Mutations in a helical minibinder designed against YceD

Target, large ribosomal RNA subunit accumulation protein YceD from Pseudomonadota: MDSTIDTLELARTGATVSGEFAVARLQRLATLLAAPEGMARWTLRAWRVKRAQGSADDFMMLTVDAQVRLACVRCLEPVAAALAVERAYRLVADEAQAERLDLDDAQYDVLVGGRRFDLAGLVEDELIMALPATPHHERCELPAGAAGGAGGSDRAAGEEAGAPDDGAGRPHPFAALRRLRGGNDEAGS

Starting binder, 66 residues: NKKNEGSKHLIKKEAKKLMKQAIAASKELVEKIKQNKESGKYSDEVIILSIKVRMLFIKLIQILLN

Co-folded model of the target and the binder:
């Protein structure tokens, strides 16, 4: 039930803390899953870098790992998805400072720290953002009544649920989309 | 007490990213629909893109909820 953390204390001490949240208790995330099962395991490390004149900059790094089940976009049966989040943040005192610093600091996302920071909310948001948009089994058939779905060969070769898409510089980012097309493509993908 | 108070800036930034992704996917979906209409062929890609657009909007809604 204790879903908050004192980021000021954590950064001052340079500590690392870990824990778990039951997925069933992350209600916004759970509405997106095939079943509200599993645990979100998290680790949070914070540290402080002192500046001249007695001021300091606070940072933290969050890792979250969770195994969840999503409805496959093709067969509608559950498929497992491994969610992995690793994010670094700069902690600031208020929203005005966050807006100024986010414009100048592309290396860190910015959060407003505090003695009662809502860690469970952050973990839930990060997991929601990490969900694959089109979860699917590597091989599966379309639901009964779908013509031509029994082959499976159209989706051979490297389909990945929720893999980063639209990533710059990745080899053949559109090759997977071509394999998903069922139209006039003669390549047999 | 106030949830996600410290994360408001992050959420606003991520919501903008999700909105841009959803708009781009929606434009791609429209193009695939036009291609199917012109060719007369059915394509699973239209279905997959529509699911992607739906998921991006649902993610946006869920991260904006406090």

The site had an acidic side and a more nonpolar side. The binder's first helix lay against target Asp102, Asp109 and Asp125, together with Leu111. Its second helix covered target Leu32, Val73, Ile128 and the loop from Leu131 to Thr134. All structures and outcomes came from comparing computed predictions, and none was measured.

Mutant 1. N4E/L10V changed binder Asn4, which grazed target Asp118 and Asp125, and Leu10, which rested against target Asp109 and Leu111. Predicted affinity decreased sharply, and the starting binder remained the working design. The mutant could not be placed reliably. Valine may have been too short, or glutamate repelled by the aspartates.

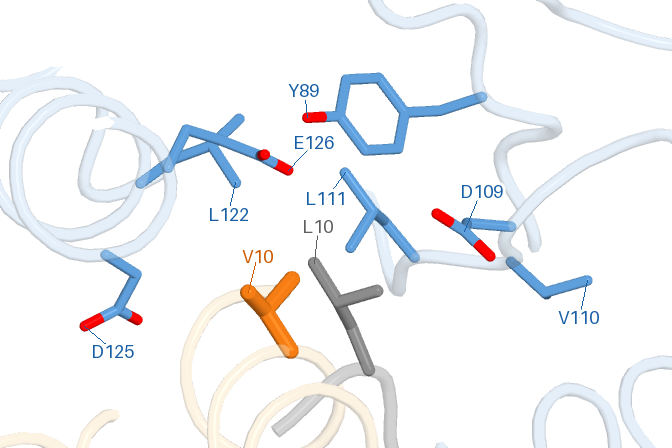
L10V near target Asp109 and Leu111, with the old side chain gray, the new one orange and target residues blue. Throughout, dashed lines are the polar contacts of just the one model drawn; only those that persist from model to model count as bonds in the text.

Mutant 2. K59N/L65Q altered the second helix, where Lys59 lay against target Ile128 and Leu131 and hydrogen-bonded to the backbone of Met129 and Leu131. Binder Leu65 only brushed target Arg28. A large decrease in predicted affinity followed, and the pair was dropped. No dependable binding mode emerged. Losing lysine's long aliphatic stem was a plausible cause, although L65Q could have contributed.

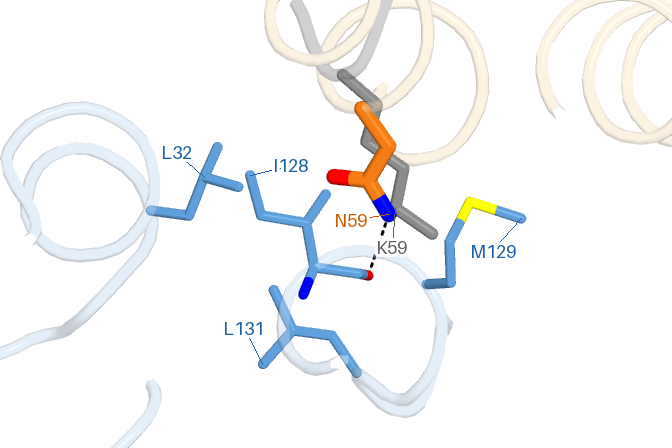
K59N beside target Ile128, Met129 and Leu131.

Mutant 3. S7R/L10W replaced binder Ser7, a loop residue skimming target Leu111, Phe117 and Leu122, and Leu10, which met target Asp109 and Leu111. Predicted affinity increased greatly, and this became the working design. The binder shifted, with Arg7 forming salt bridges to target Asp118 and Asp125 and lying along Leu111, Phe117, Gly121 and Leu122. Binder Trp10 hydrogen-bonded to target Asp109 and reached Leu122, Asp125, Glu126 and Met129. Either charge pairing or broader packing could have helped.

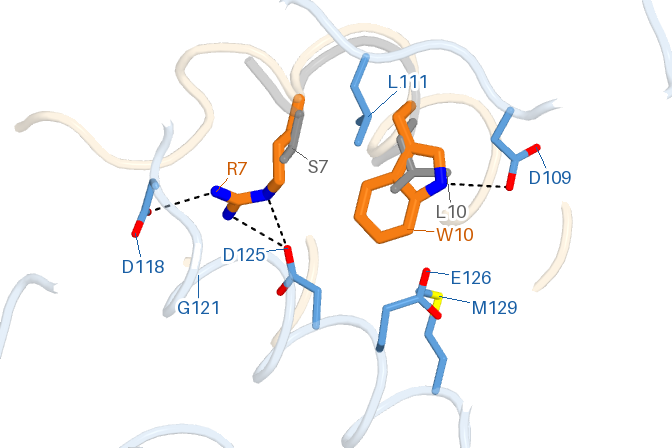
S7R/L10W among target Asp109, Leu111, Asp118 and Asp125.

Mutant 4. R7P/K13L exchanged binder Arg7, paired with target Asp118 and Asp125, and binder Lys13, paired with target Asp102 and Asp109. The mutant was discarded after a steep decrease in predicted affinity. Its position on the target was uncertain. Removing both positive charges probably cost the attraction to the acidic side, and proline may also have distorted the loop.

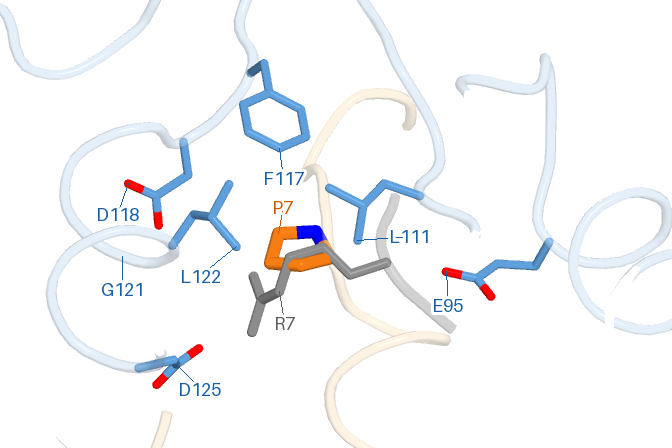
R7P near target Phe117, Asp118 and Asp125.

Mutant 5. K59V replaced the binder lysine that touched target Ile128 and bonded to the backbone of Met129 and Leu131. Predicted affinity was essentially unchanged, and Lys59 stayed. Valine sat against target Ile128 and Met129 without those hydrogen bonds, suggesting that nonpolar contact could substitute for them.

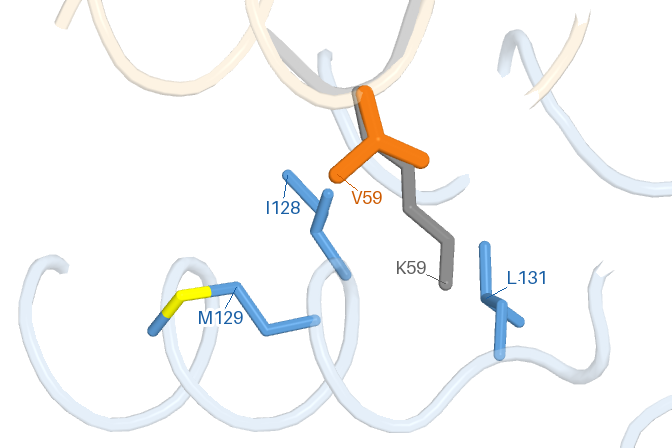
K59V with target Ile128, Met129 and Leu131.

Mutant 6. A22F/Q35K changed two first-helix residues that had no lasting contact with the target. It made little difference to predicted affinity and was not kept. Neither new side chain engaged the target, which probably explained the result.

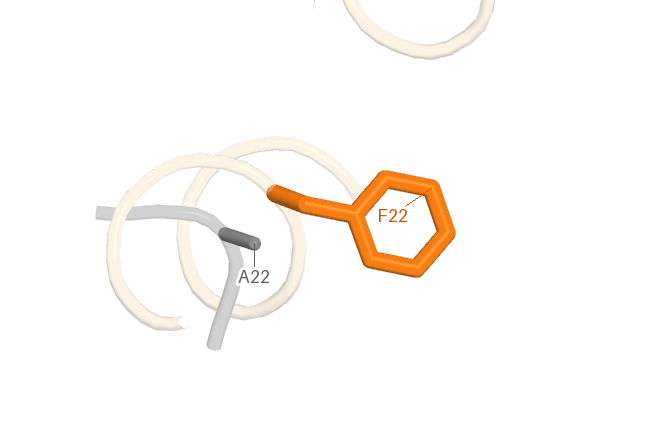
A22F, with no target residue close enough to be drawn.

Mutant 7. K8N altered binder Lys8, which leaned on target Glu95 and hydrogen-bonded to it through the binder backbone. Predicted affinity held steady, and Lys8 was retained. Asparagine preserved both contacts, although binder Asn66 lost a hydrogen bond to target Asp125. An interaction made by the backbone presumably depended little on the side chain.

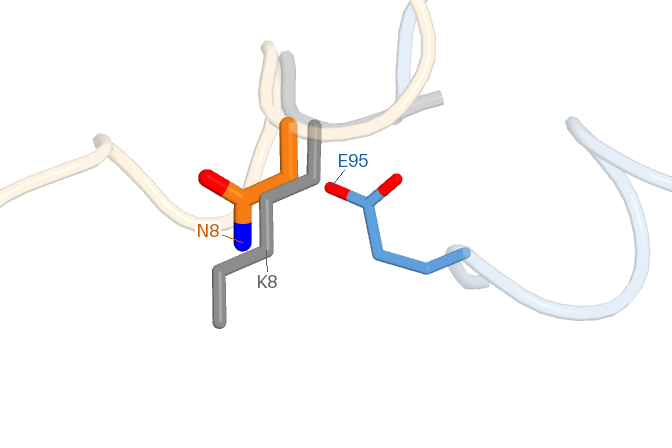
K8N next to target Glu95.

Mutant 8. W10L/N66Q replaced binder Trp10, which spanned target Asp109, Leu111 and the helix bearing Asp125, and binder Asn66, which touched target Arg28 and bonded to Asp125. With predicted affinity about level, the working design stood. In a shifted complex, Leu10 touched only target Asp109 and Leu111, Gln66 kept the asparagine's contacts, and binder Leu18 reached target Met129. Tryptophan thus appeared dispensable, pointing to Arg7 as the likelier source of the gain in mutant 3.

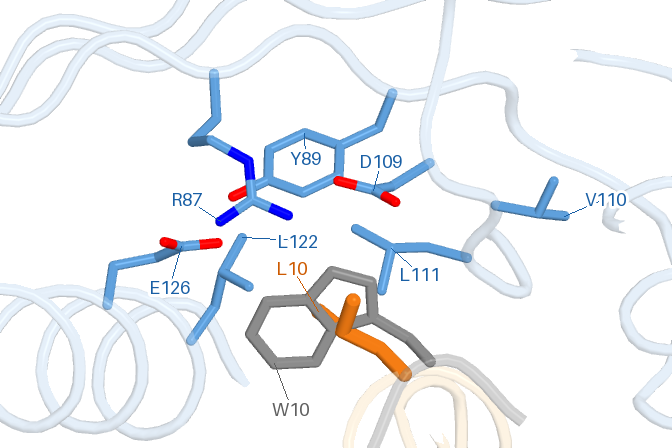
W10L near target Asp109, Leu111 and Leu122.

Mutant 9. R7K/E14S changed binder Arg7, the partner of target Asp118 and Asp125, and binder Glu14, which formed a salt bridge with target Arg87, touched Met129 and sat near the like-charged Asp109. Predicted affinity scarcely moved, and neither mutation was adopted. As the binder repositioned, Lys7 kept the bridge to target Asp125 and bonded to the Gly121 backbone, while Ser14 still touched target Met129. Another long, positive side chain seemed adequate at position 7.

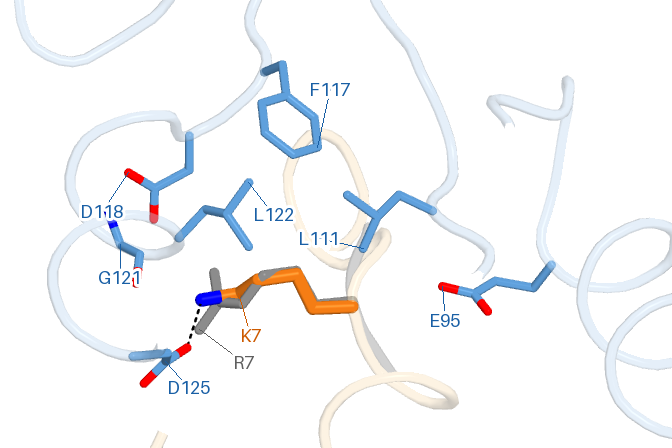
R7K beside target Asp118, Gly121 and Asp125.

Mutant 10. E14Y replaced the binder glutamate lying near target Arg87, Asp109 and Met129. Predicted affinity increased, and Tyr14 entered the working design. The binder settled differently, with tyrosine hydrogen-bonding to target Arg87 and Asp109 and contacting Met129, which binder Leu18 now also reached. Because serine had removed the charge repulsion without evident benefit, albeit alongside R7K, tyrosine's reach and ring probably mattered too.

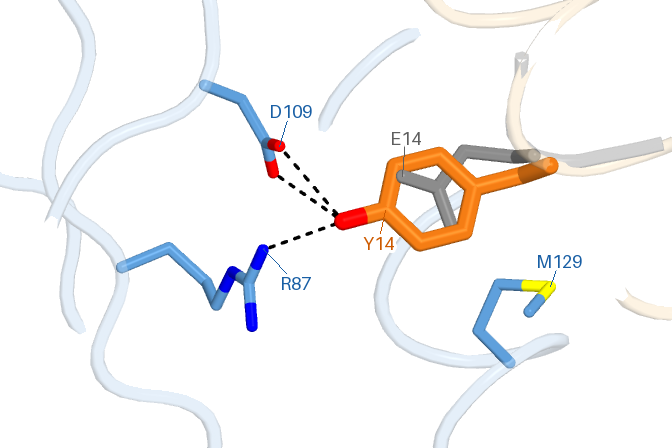
E14Y with target Arg87, Asp109 and Met129, the old binder overlaid on the new pose.

Mutant 11. R7Y/E45F exchanged binder Arg7, with its salt bridges to target Asp118 and Asp125, and binder Glu45, which had no regular partner on the target. The result was a large decrease in predicted affinity, and both mutations were rejected. In the rearranged complex, Tyr7 touched only target Phe117, and Phe45 remained unengaged. The lost charge pairing and packing at position 7 were the likely cause.

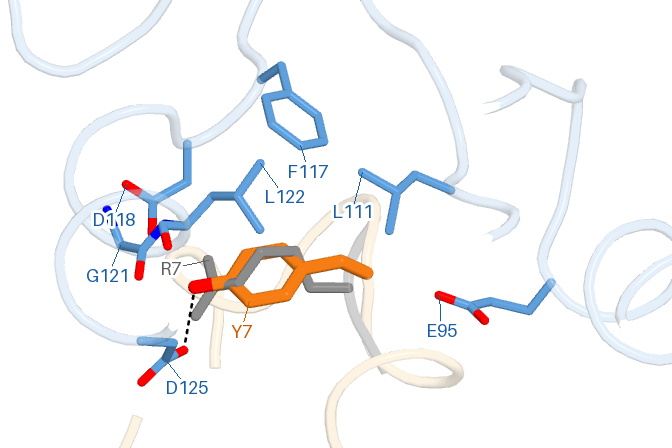
R7Y near target Phe117, Asp118 and Asp125.

Mutant 12. I51M/I58L altered two second-helix isoleucines, which contacted target Val73 and Leu32, respectively. An increase in predicted affinity carried both mutations into the working design. Met51 and Leu58 kept the same partners, while binder Lys52 gained contact with target Thr134 and binder Tyr14 with target Ala168, among other gains and losses. Side chains without beta branching may have fitted better, but the contacts gave no clear explanation, and neither mutation was tested alone.

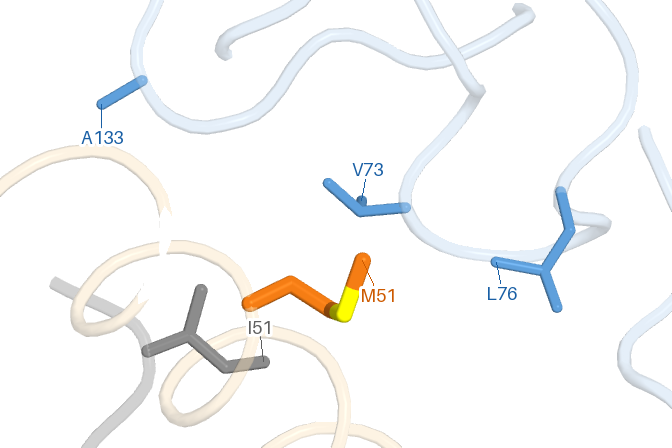
I51M beside target Val73, Leu76 and Ala133.

Mutant 13. H9K replaced binder His9, which lay against target Ala98, Glu99 and Asp102 and hydrogen-bonded to Asp102 and Glu95. Predicted affinity stayed much the same, so His9 remained. Lysine bonded to the backbone of target Ala98 and Leu101 and touched Val110, but binder Lys13 lost its bridge to target Asp102. The gains and losses may have cancelled.

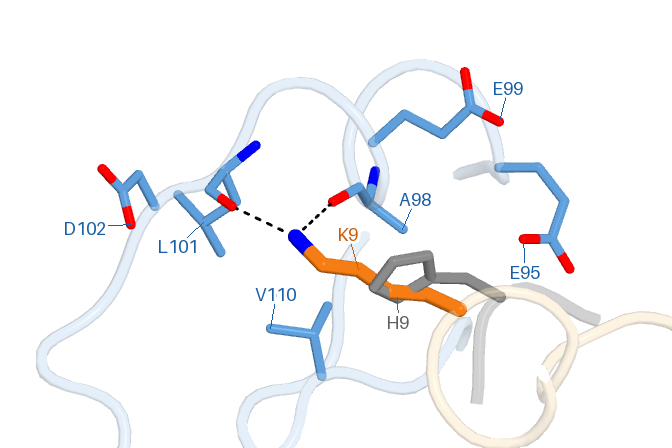
H9K among target Ala98, Leu101, Asp102 and Val110.

Mutant 14. K13Q changed binder Lys13, which formed salt bridges with target Asp102 and Asp109. Predicted affinity decreased markedly, and the lysine was kept. Glutamine made only glancing contact with target Asp102. This single mutation suggested that a neutral polar group could not stand in for a positive charge between the two aspartates.

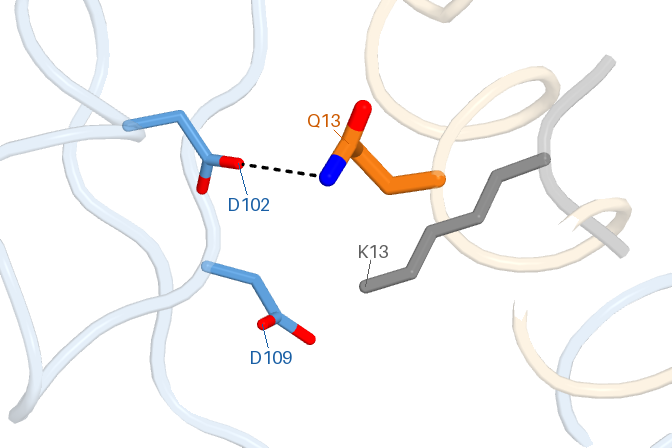
K13Q with target Asp102 and Asp109.

Mutant 15. K59E/N66H replaced binder Lys59, which rested on target Ile128 and bonded to the Met129 and Leu131 backbone, and binder Asn66, by then only loosely touching target Arg28 and Asp125. Predicted affinity decreased greatly, and the pair was set aside. The binder moved, leaving Glu59 touching only target Ile128, while the His66 backbone bonded to target Arg28. A carboxylate probably suited neither the backbone carbonyls nor the nonpolar surface that had accepted valine, though N66H could have contributed.

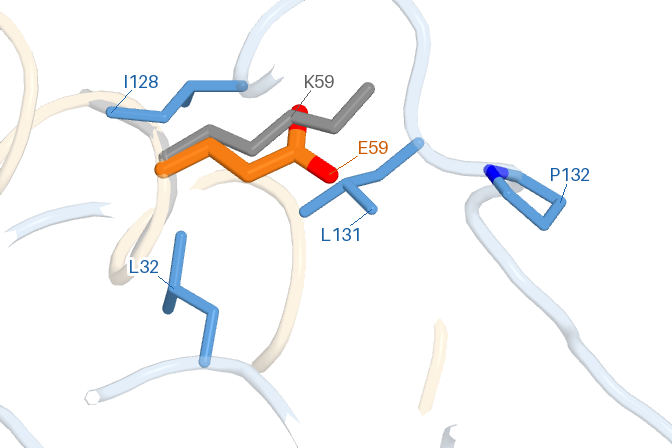
K59E near target Ile128 and Leu131, the old binder overlaid on the new pose.

The best design was mutant 12, carrying S7R/L10W/E14Y/I51M/I58L. Its interface was modelled with confidence, and its predicted affinity was far above that of the start.

Final binder: NKKNEGRKHWIKKYAKKLMKQAIAASKELVEKIKQNKESGKYSDEVIILSMKVRMLFLKLIQILLN

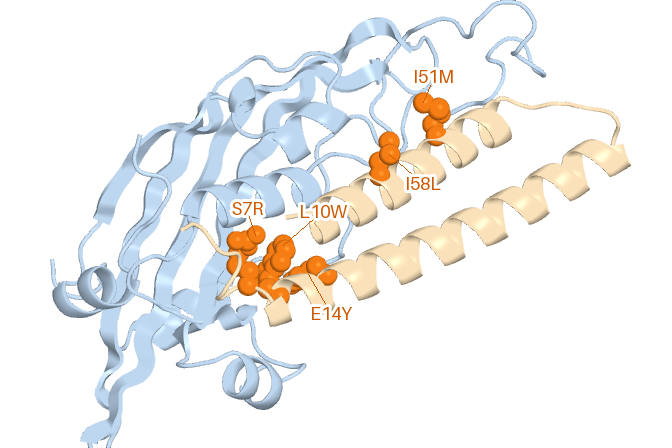
The final complex, with the target pale blue, the binder pale orange and side chains that differ from the start as orange spheres.

Overall, the predictions favored long, positive binder side chains facing the target's aspartates: arginine or lysine at position 7 near Asp118 and Asp125, and lysine at 13 between Asp102 and Asp109. Binder position 14 did best with tyrosine, while 10 accepted leucine or tryptophan. On the nonpolar side, the predictions favored binder Met51 and Leu58 as a pair, against target Val73 and Leu32, and lysine or valine at 59 to provide aliphatic contact with target Ile128. The mutations tried at binder positions 8, 9, 22 and 35 mattered little. The clearest change to avoid was loss of the charge at 13. Proline or tyrosine at 7, valine at 10, and asparagine or glutamate at 59 were also disfavored, although each was seen only alongside a second mutation.